Interviewer: The target is a response regulatory domain-containing protein from the Telluria group.

Target sequence: MNQINARVLLVDDNKDAVDMVSQFLFIQRIDRRVAYNGASAVALLAEWPADIVLLDIEMPGMDGYETAIAMHALPRCAELPIVAWTGWDDPGSREAMARAHMVSRLTKPVAMAELLAMVSRFSSGDPTR

Starting nanobody, numbered sequentially: QVQLQESGGGLVQPGGSLRLSCAASGFTLLNYNMRWYRQAPGEEREFVAFIRRRLPSKNYADSVKGRFTISRDNGKNTLYLQMNSLKPEDTAVYFCVARDSSGSPSWGQGTQVTVSS

Predicted structure:
């Protein structure tokens, strides 16, 4: 893997888990920001253009599906890659991810190698459009 | 066949307490992320409390934190909201909500809570 030049927005109400992932990305020299709920995640994205979002589904209040839909409604975010961060893999969850235009899924707990591979997949290292 | 029936609402003075119940049928409540919402006249529904499926993890709106407690009794397949130190601004219809892996909500019919002297 070449160096990853991507802005990663991490969204999860589990502060300890998401802060650990954030710290890992910081050590890897990957630009990232954290939100602990859907509403603050949407607000942060409006001010800070992420290249990829890792988004917990089972959040209080505004869940991950609702959050993804709201993010895609923001200017310039219609095709923003949003990856579901979940233990769900049943047909109902896959359909909901498709309706919310989520591009992939990372299983919890996430292996850091899988996390890096997913982030690299949406980095700007490939000039193909 | 998922059905939710709220009860326990009523009229209470400021500073009082109420315990709301939400009886679930057609599903096992433990397997669902459960929430309480409330709606005052002319307002949008407001998130109040959350309890995670299969885990004791809970979350609350800032306006009720420290005063309200969400819980469940799996033997009775029932969700509860203990409301203490009630204020006039807590006046609303309270709804319980179940969500599965698809995120589709199943709503109860609501129970009225009125906090007035």

All structures and binding effects here are computed predictions, not experimental findings.

The first design changes the binder's Ser101 to Glu and Gly103 to Ile. What do these CDR3 residues touch?

Designer: Ser101 hydrogen-bonds to the target's Asp90 and, through its backbone, Tyr65, while resting against Trp88 and Ser93. Gly103 grazes Asp63 and Tyr65. Predicted affinity falls sharply, and no reliable binding mode emerges. Glutamate might repel Asp90, but either change could be responsible.

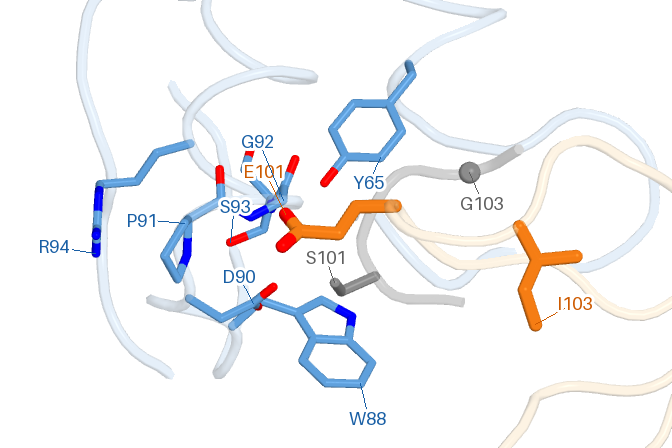
Ser101 to Glu and Gly103 to Ile, overlaid on the earlier pose near target Tyr65, Trp88 and Asp90, with old side chains gray, new ones orange and target residues blue. The close-ups each come from a single predicted structure, whose polar contacts are dashed; the text follows the consensus of the predictions, so the two can differ.

Interviewer: What about Phe50 to Met, in the binder's CDR2?

Designer: Phe50 lies against the target's Pro60. The change is computed to be strongly unfavorable, leaving the complex uncertain. Aromatic faces suit proline rings, and flexible methionine may be a poor substitute.

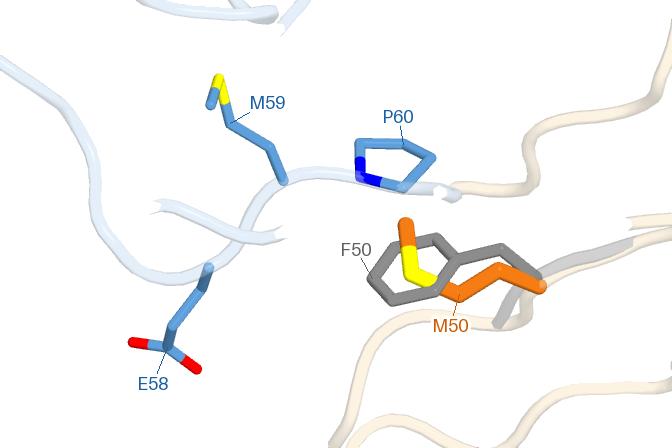
Phe50 to Met, overlaid on the earlier pose near target Met59 and Pro60.

Interviewer: And the binder's Ser101 to Ala, alone?

Designer: This is the serine bonded to the target's Asp90 and Tyr65. Predicted affinity drops steeply, with no dependable placement. Alanine keeps the backbone but lacks the hydroxyl, suggesting that the bond to Asp90 matters.

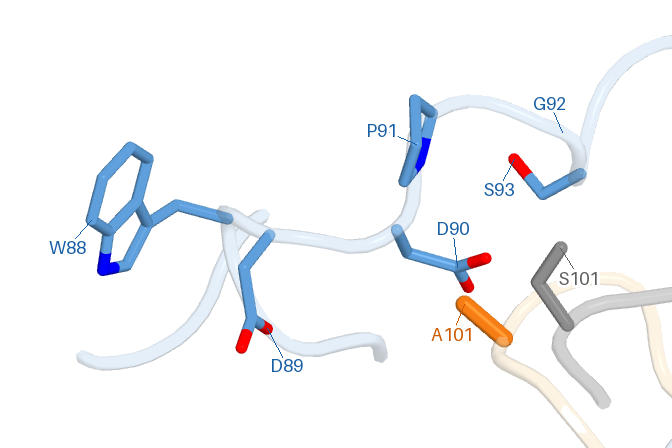
Ser101 to Ala, with target Trp88, Asp90 and Ser93.

Interviewer: How does Arg52 to Lys, in the binder's CDR2, fare?

Designer: Arg52 forms a salt bridge with the target's Asp13 and a hydrogen bond to the Glu58 backbone. The change is predicted to be beneficial, and this design becomes the template. Lysine keeps only the salt bridge, so the contacts don't explain the gain; perhaps its slimmer tip fits this acidic patch more easily.

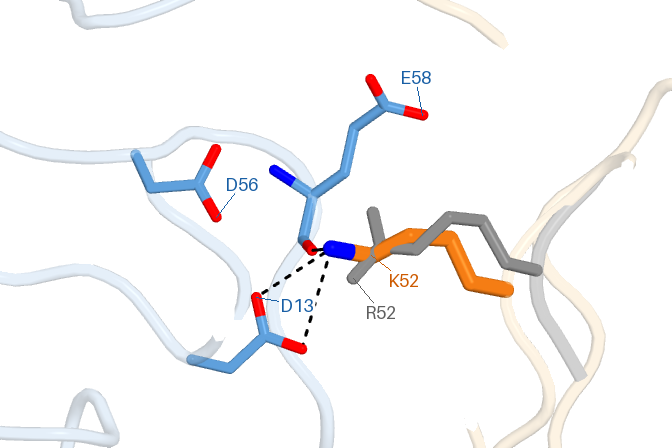
Arg52 to Lys, with target Asp13, Asp56 and Glu58.

Interviewer: Next come Arg53 to Ala and Asn59 to Met, both in the binder's CDR2.

Designer: Arg53 makes a salt bridge with the target's Glu58 and leans on Trp88, while Asn59 touches Pro60. Together the changes are computed to be highly unfavorable, and the docking becomes unclear. Alanine cannot supply the salt bridge, though Met59 on the binder may also contribute.

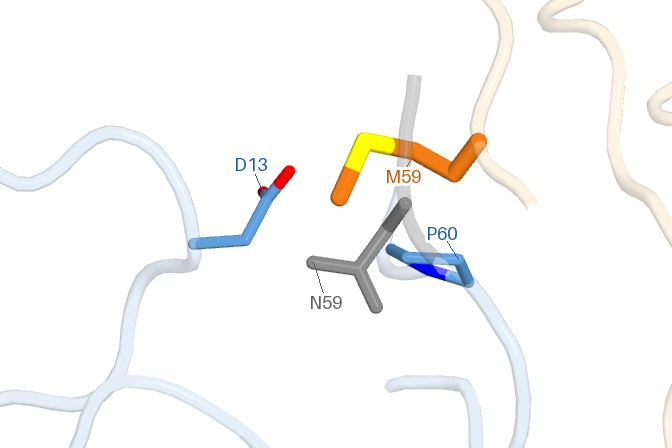
Asn59 to Met, with target Asp13 and Pro60.

Interviewer: What does the binder's Phe50 to Met do with Lys52 present?

Designer: In this template the ring meets both Met59 and Pro60 of the target. Predicted affinity again falls far, without a settled complex. Lys52 apparently cannot compensate for losing the ring.

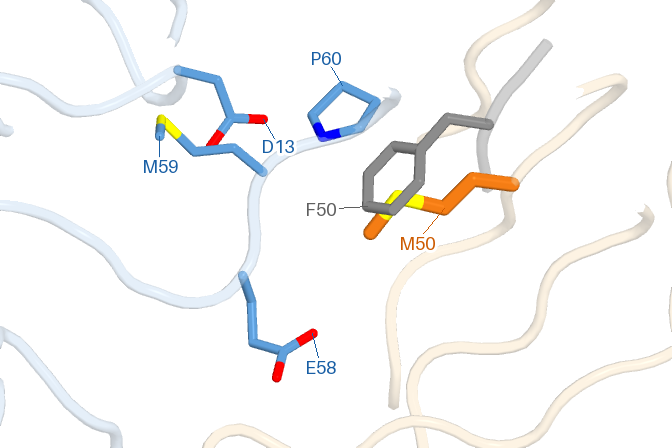
Phe50 to Met, with target Glu58, Met59 and Pro60.

Interviewer: And Ser102 to Leu, in the binder's CDR3?

Designer: Ser102 sits against Gly92 in a target helix. Leucine is predicted to be severely deleterious and yields no trustworthy arrangement. Glycine allows a close approach, which a larger side chain may obstruct.

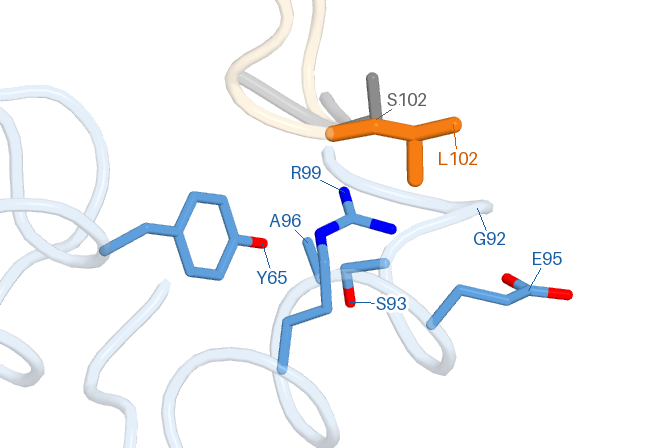
Ser102 to Leu, with target Tyr65, Gly92 and Ala96.

Interviewer: Suppose the binder combines Arg53 to Leu with Ser102 to His.

Designer: That alters the contacts with the target's Glu58 and Trp88, and with Gly92. The pair is computed to be very unfavorable, with the binder's position unresolved. Lost charge and added bulk are both plausible causes.

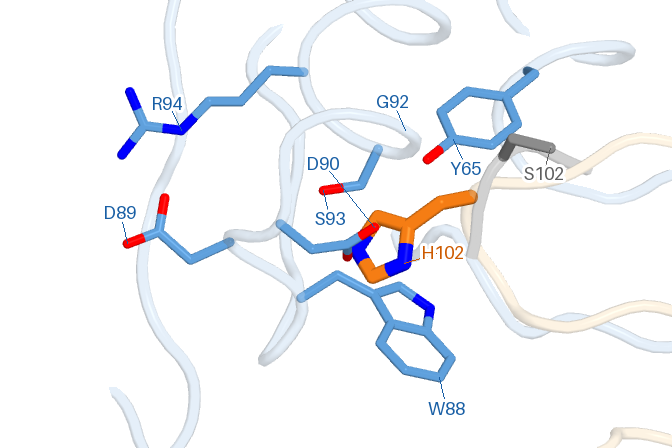
Ser102 to His, overlaid on the earlier pose near target Trp88, Gly92 and Ser93.

Interviewer: What about the binder's Phe50 to Leu?

Designer: Phe50 still covers the target's Met59 and Pro60. Predicted affinity plunges, and no convincing complex forms. Leucine, like methionine, is hydrophobic, so the flat ring seems to matter beyond greasiness.

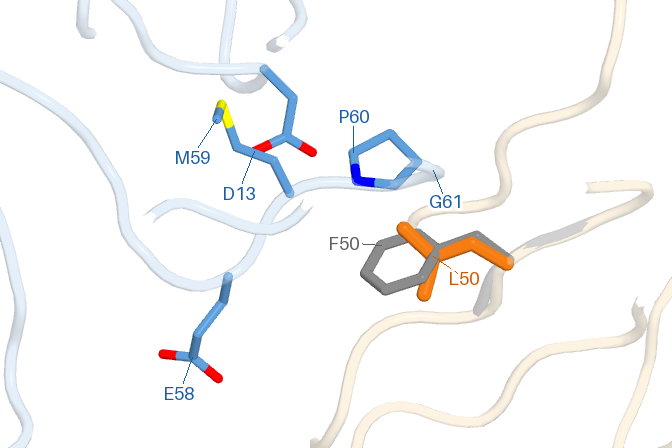
Phe50 to Leu, overlaid on the earlier pose near target Met59 and Pro60.

Interviewer: And the binder's Arg53 to Tyr?

Designer: Arginine engages both Glu58 and Trp88 on the target. Tyrosine is predicted to be strongly deleterious, leaving the binding mode in doubt. Its ring could meet tryptophan, but it offers glutamate no positive charge.

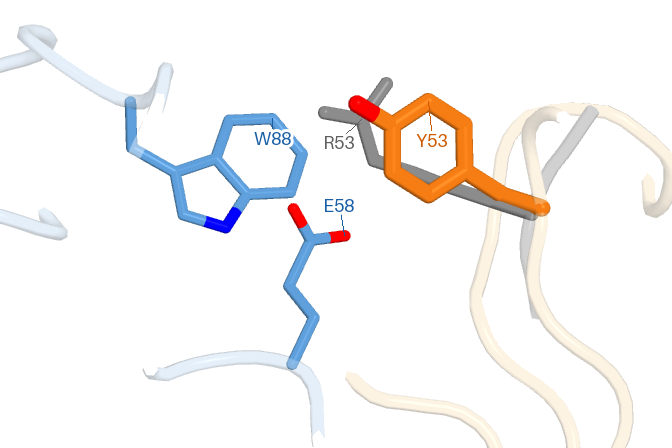
Arg53 to Tyr, overlaid on the earlier pose near target Glu58 and Trp88.

Interviewer: How does the binder's Ser102 to His do by itself?

Designer: It replaces the small residue facing the target's Gly92. Predicted affinity falls heavily, with no clear placement. As with leucine, crowding against the helix is a likely reason.

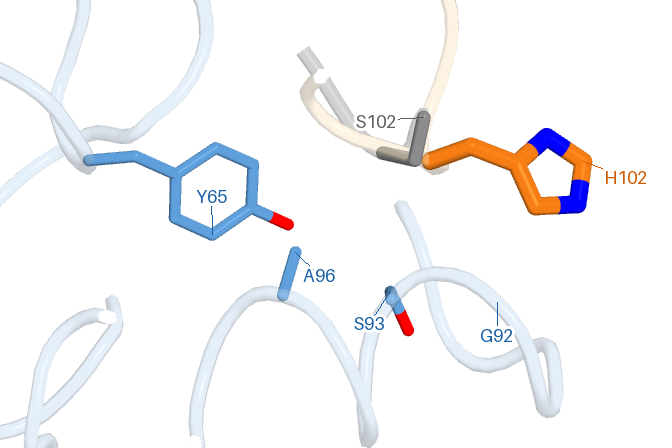
Ser102 to His, with target Tyr65, Gly92 and Ser93.

Interviewer: Then the binder's Arg53 to Pro?

Designer: The contacts at stake are again the target's Glu58 and Trp88. This change is computed to be deeply unfavorable, and the model cannot settle on a complex. Proline lacks arginine's reach and charge, and may also distort the loop.

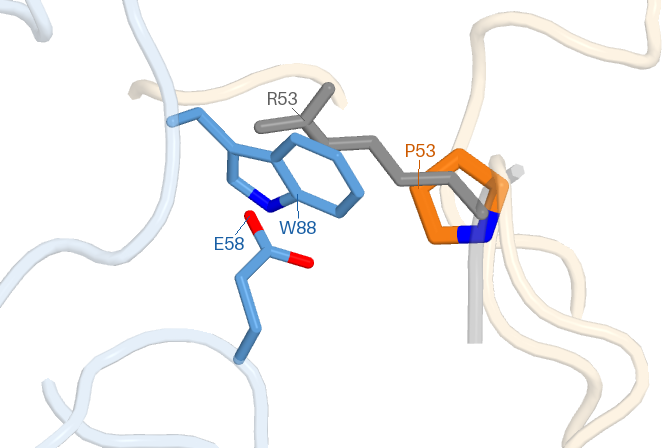
Arg53 to Pro, with target Glu58 and Trp88.

Interviewer: What happens with Arg35 to Asp, in the binder's CDR1, plus Lys52 to Tyr?

Designer: Arg35 hydrogen-bonds to the backbone of the target's Met59, and Lys52 pairs with Asp13. Predicted affinity falls greatly, and the docking is unreliable. Removing two positive charges and adding a negative one probably suits this acidic surface poorly, though their effects can't be separated.

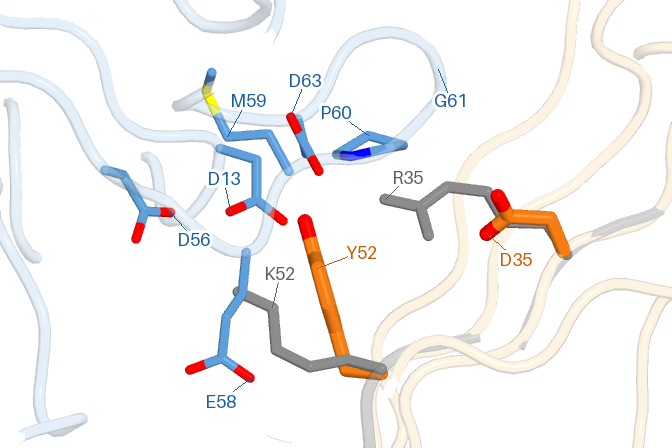
Arg35 to Asp and Lys52 to Tyr, overlaid on the earlier pose near target Asp13, Met59 and Asp63.

Interviewer: And Asn31 to Asp with Arg35 to Asn, both in the binder's CDR1?

Designer: Asn31 has no stable target contact, while Arg35 has that bond to the target's Met59. Predicted affinity rises, making this the new template. Neither new residue touches the target consistently, so the contacts don't account for the gain, and neither change can take the credit. The Arg35 bond appears dispensable.

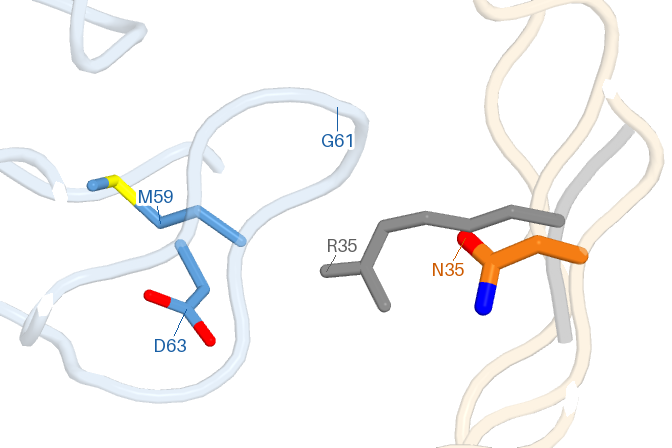
Arg35 to Asn, with target Met59, Gly61 and Asp63.

Interviewer: How does the binder's Phe50 to Met fare on this template?

Designer: Here the ring rests on the target's Pro60. The change is predicted to be deleterious, though less drastically than before. Methionine keeps that contact, and the binder's Asn59 gains a hydrogen bond to the target's Asp13, but the binder's Arg99 loses its salt bridge to the target's Glu66. The ring may help seat the whole interface.

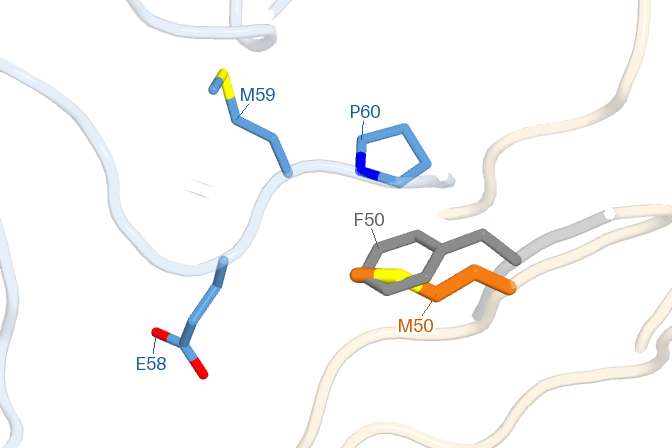
Phe50 to Met, with target Glu58, Met59 and Pro60.

Interviewer: What about Ser104 to Lys, in the binder's CDR3?

Designer: Ser104 makes no lasting contact with the target. The change is predicted to be neutral and is not kept. Lysine finds no steady partner either, so its charge probably adds little here.

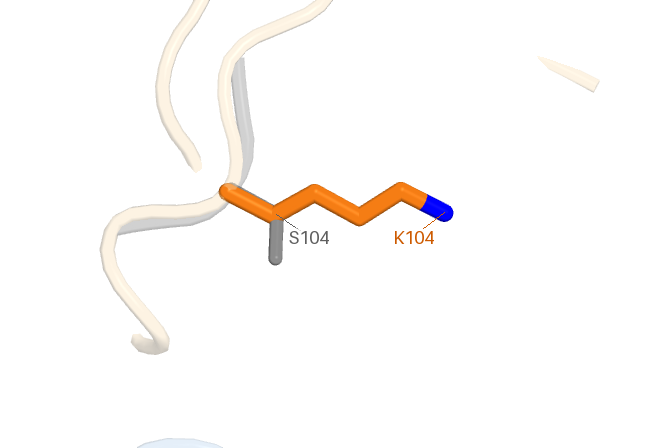
Ser104 to Lys, with no target residue close enough to draw.

Interviewer: And next door, the binder's Pro105 to Lys?

Designer: Pro105 also lacks a stable target contact. The change is computed to be favorable and joins the template. Lysine just brushes the target's Glu66, while the binder's Arg99 gains a hydrogen bond to the target's Gly61 backbone and closer contact with Asp63. Nearby positive charge may help, or removing proline may let CDR3 settle.

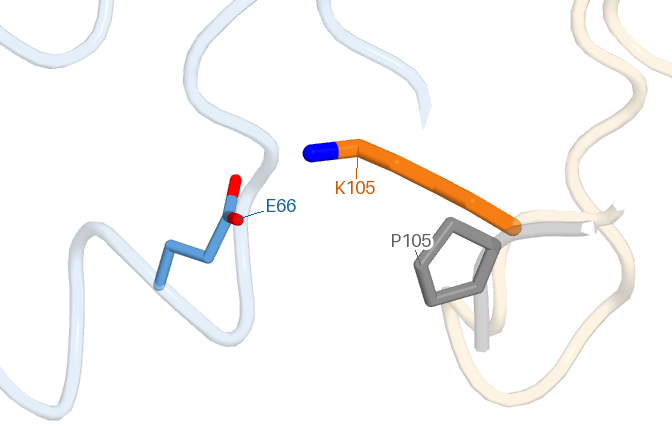
Pro105 to Lys, with target Glu66.

Interviewer: What does the binder's Arg53 to Lys do?

Designer: Arg53 still bridges to the target's Glu58 and lies against Trp88. Predicted affinity falls sharply, so the template stands. Lysine keeps the Trp88 contact but loses the salt bridge. Charge alone seems insufficient: arginine's reach and flat, forked tip probably let it serve both partners.

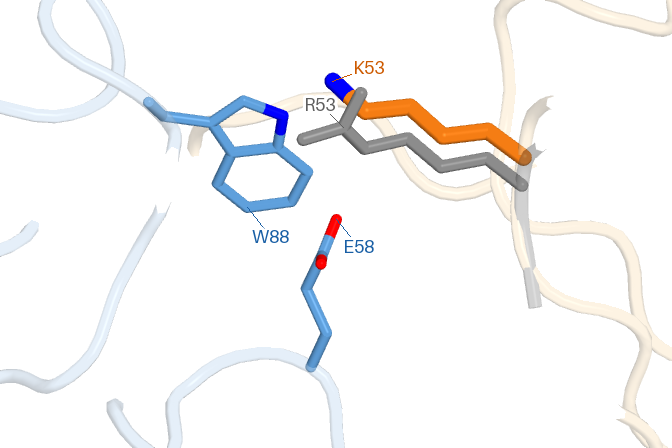
Arg53 to Lys, with target Glu58 and Trp88.

Interviewer: Which design is best overall?

Designer: The one carrying Asn31 to Asp, Arg35 to Asn, Arg52 to Lys and Pro105 to Lys. Its predicted affinity is far above the starting design's, with moderate confidence in the modelled interface.

Its sequence: QVQLQESGGGLVQPGGSLRLSCAASGFTLLDYNMNWYRQAPGEEREFVAFIKRRLPSKNYADSVKGRFTISRDNGKNTLYLQMNSLKPEDTAVYFCVARDSSGSKSWGQGTQVTVSS

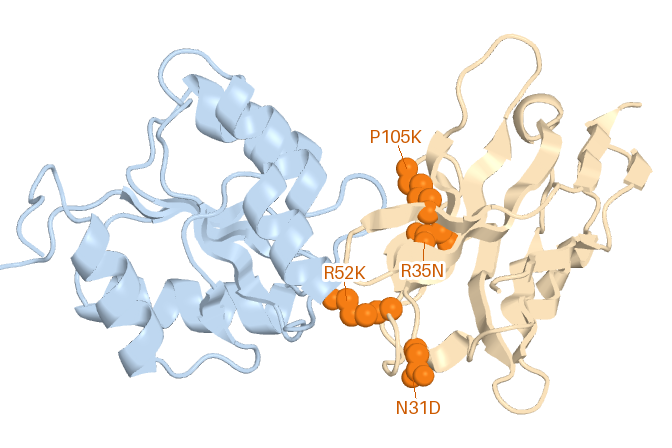
The final complex, with the target pale blue, the binder pale orange and the changed side chains as orange spheres.

Interviewer: What does this target want from a binder?

Designer: The predictions favor well-placed positive charges facing its acidic residues: Lys52 for the target's Asp13, Arg53 for Glu58 and Trp88, and Arg99 for Asp63 and Glu66, with Lys105 nearby. They favor an aromatic ring at binder position 50 against the target's Pro60, and small serines at 101 and 102, facing the target's Asp90 and Gly92. The binder's Asn33 also bonds to the target's Glu58, and its Phe47 and Asn59 flank the target's Pro60, though none of these three is changed alone.

The predictions argue against replacing the binder's Arg53, even with lysine, trading Phe50 for a nonaromatic side chain, removing the Ser101 hydroxyl or adding bulk at 102. Extra charge with no partner in reach brings no predicted gain.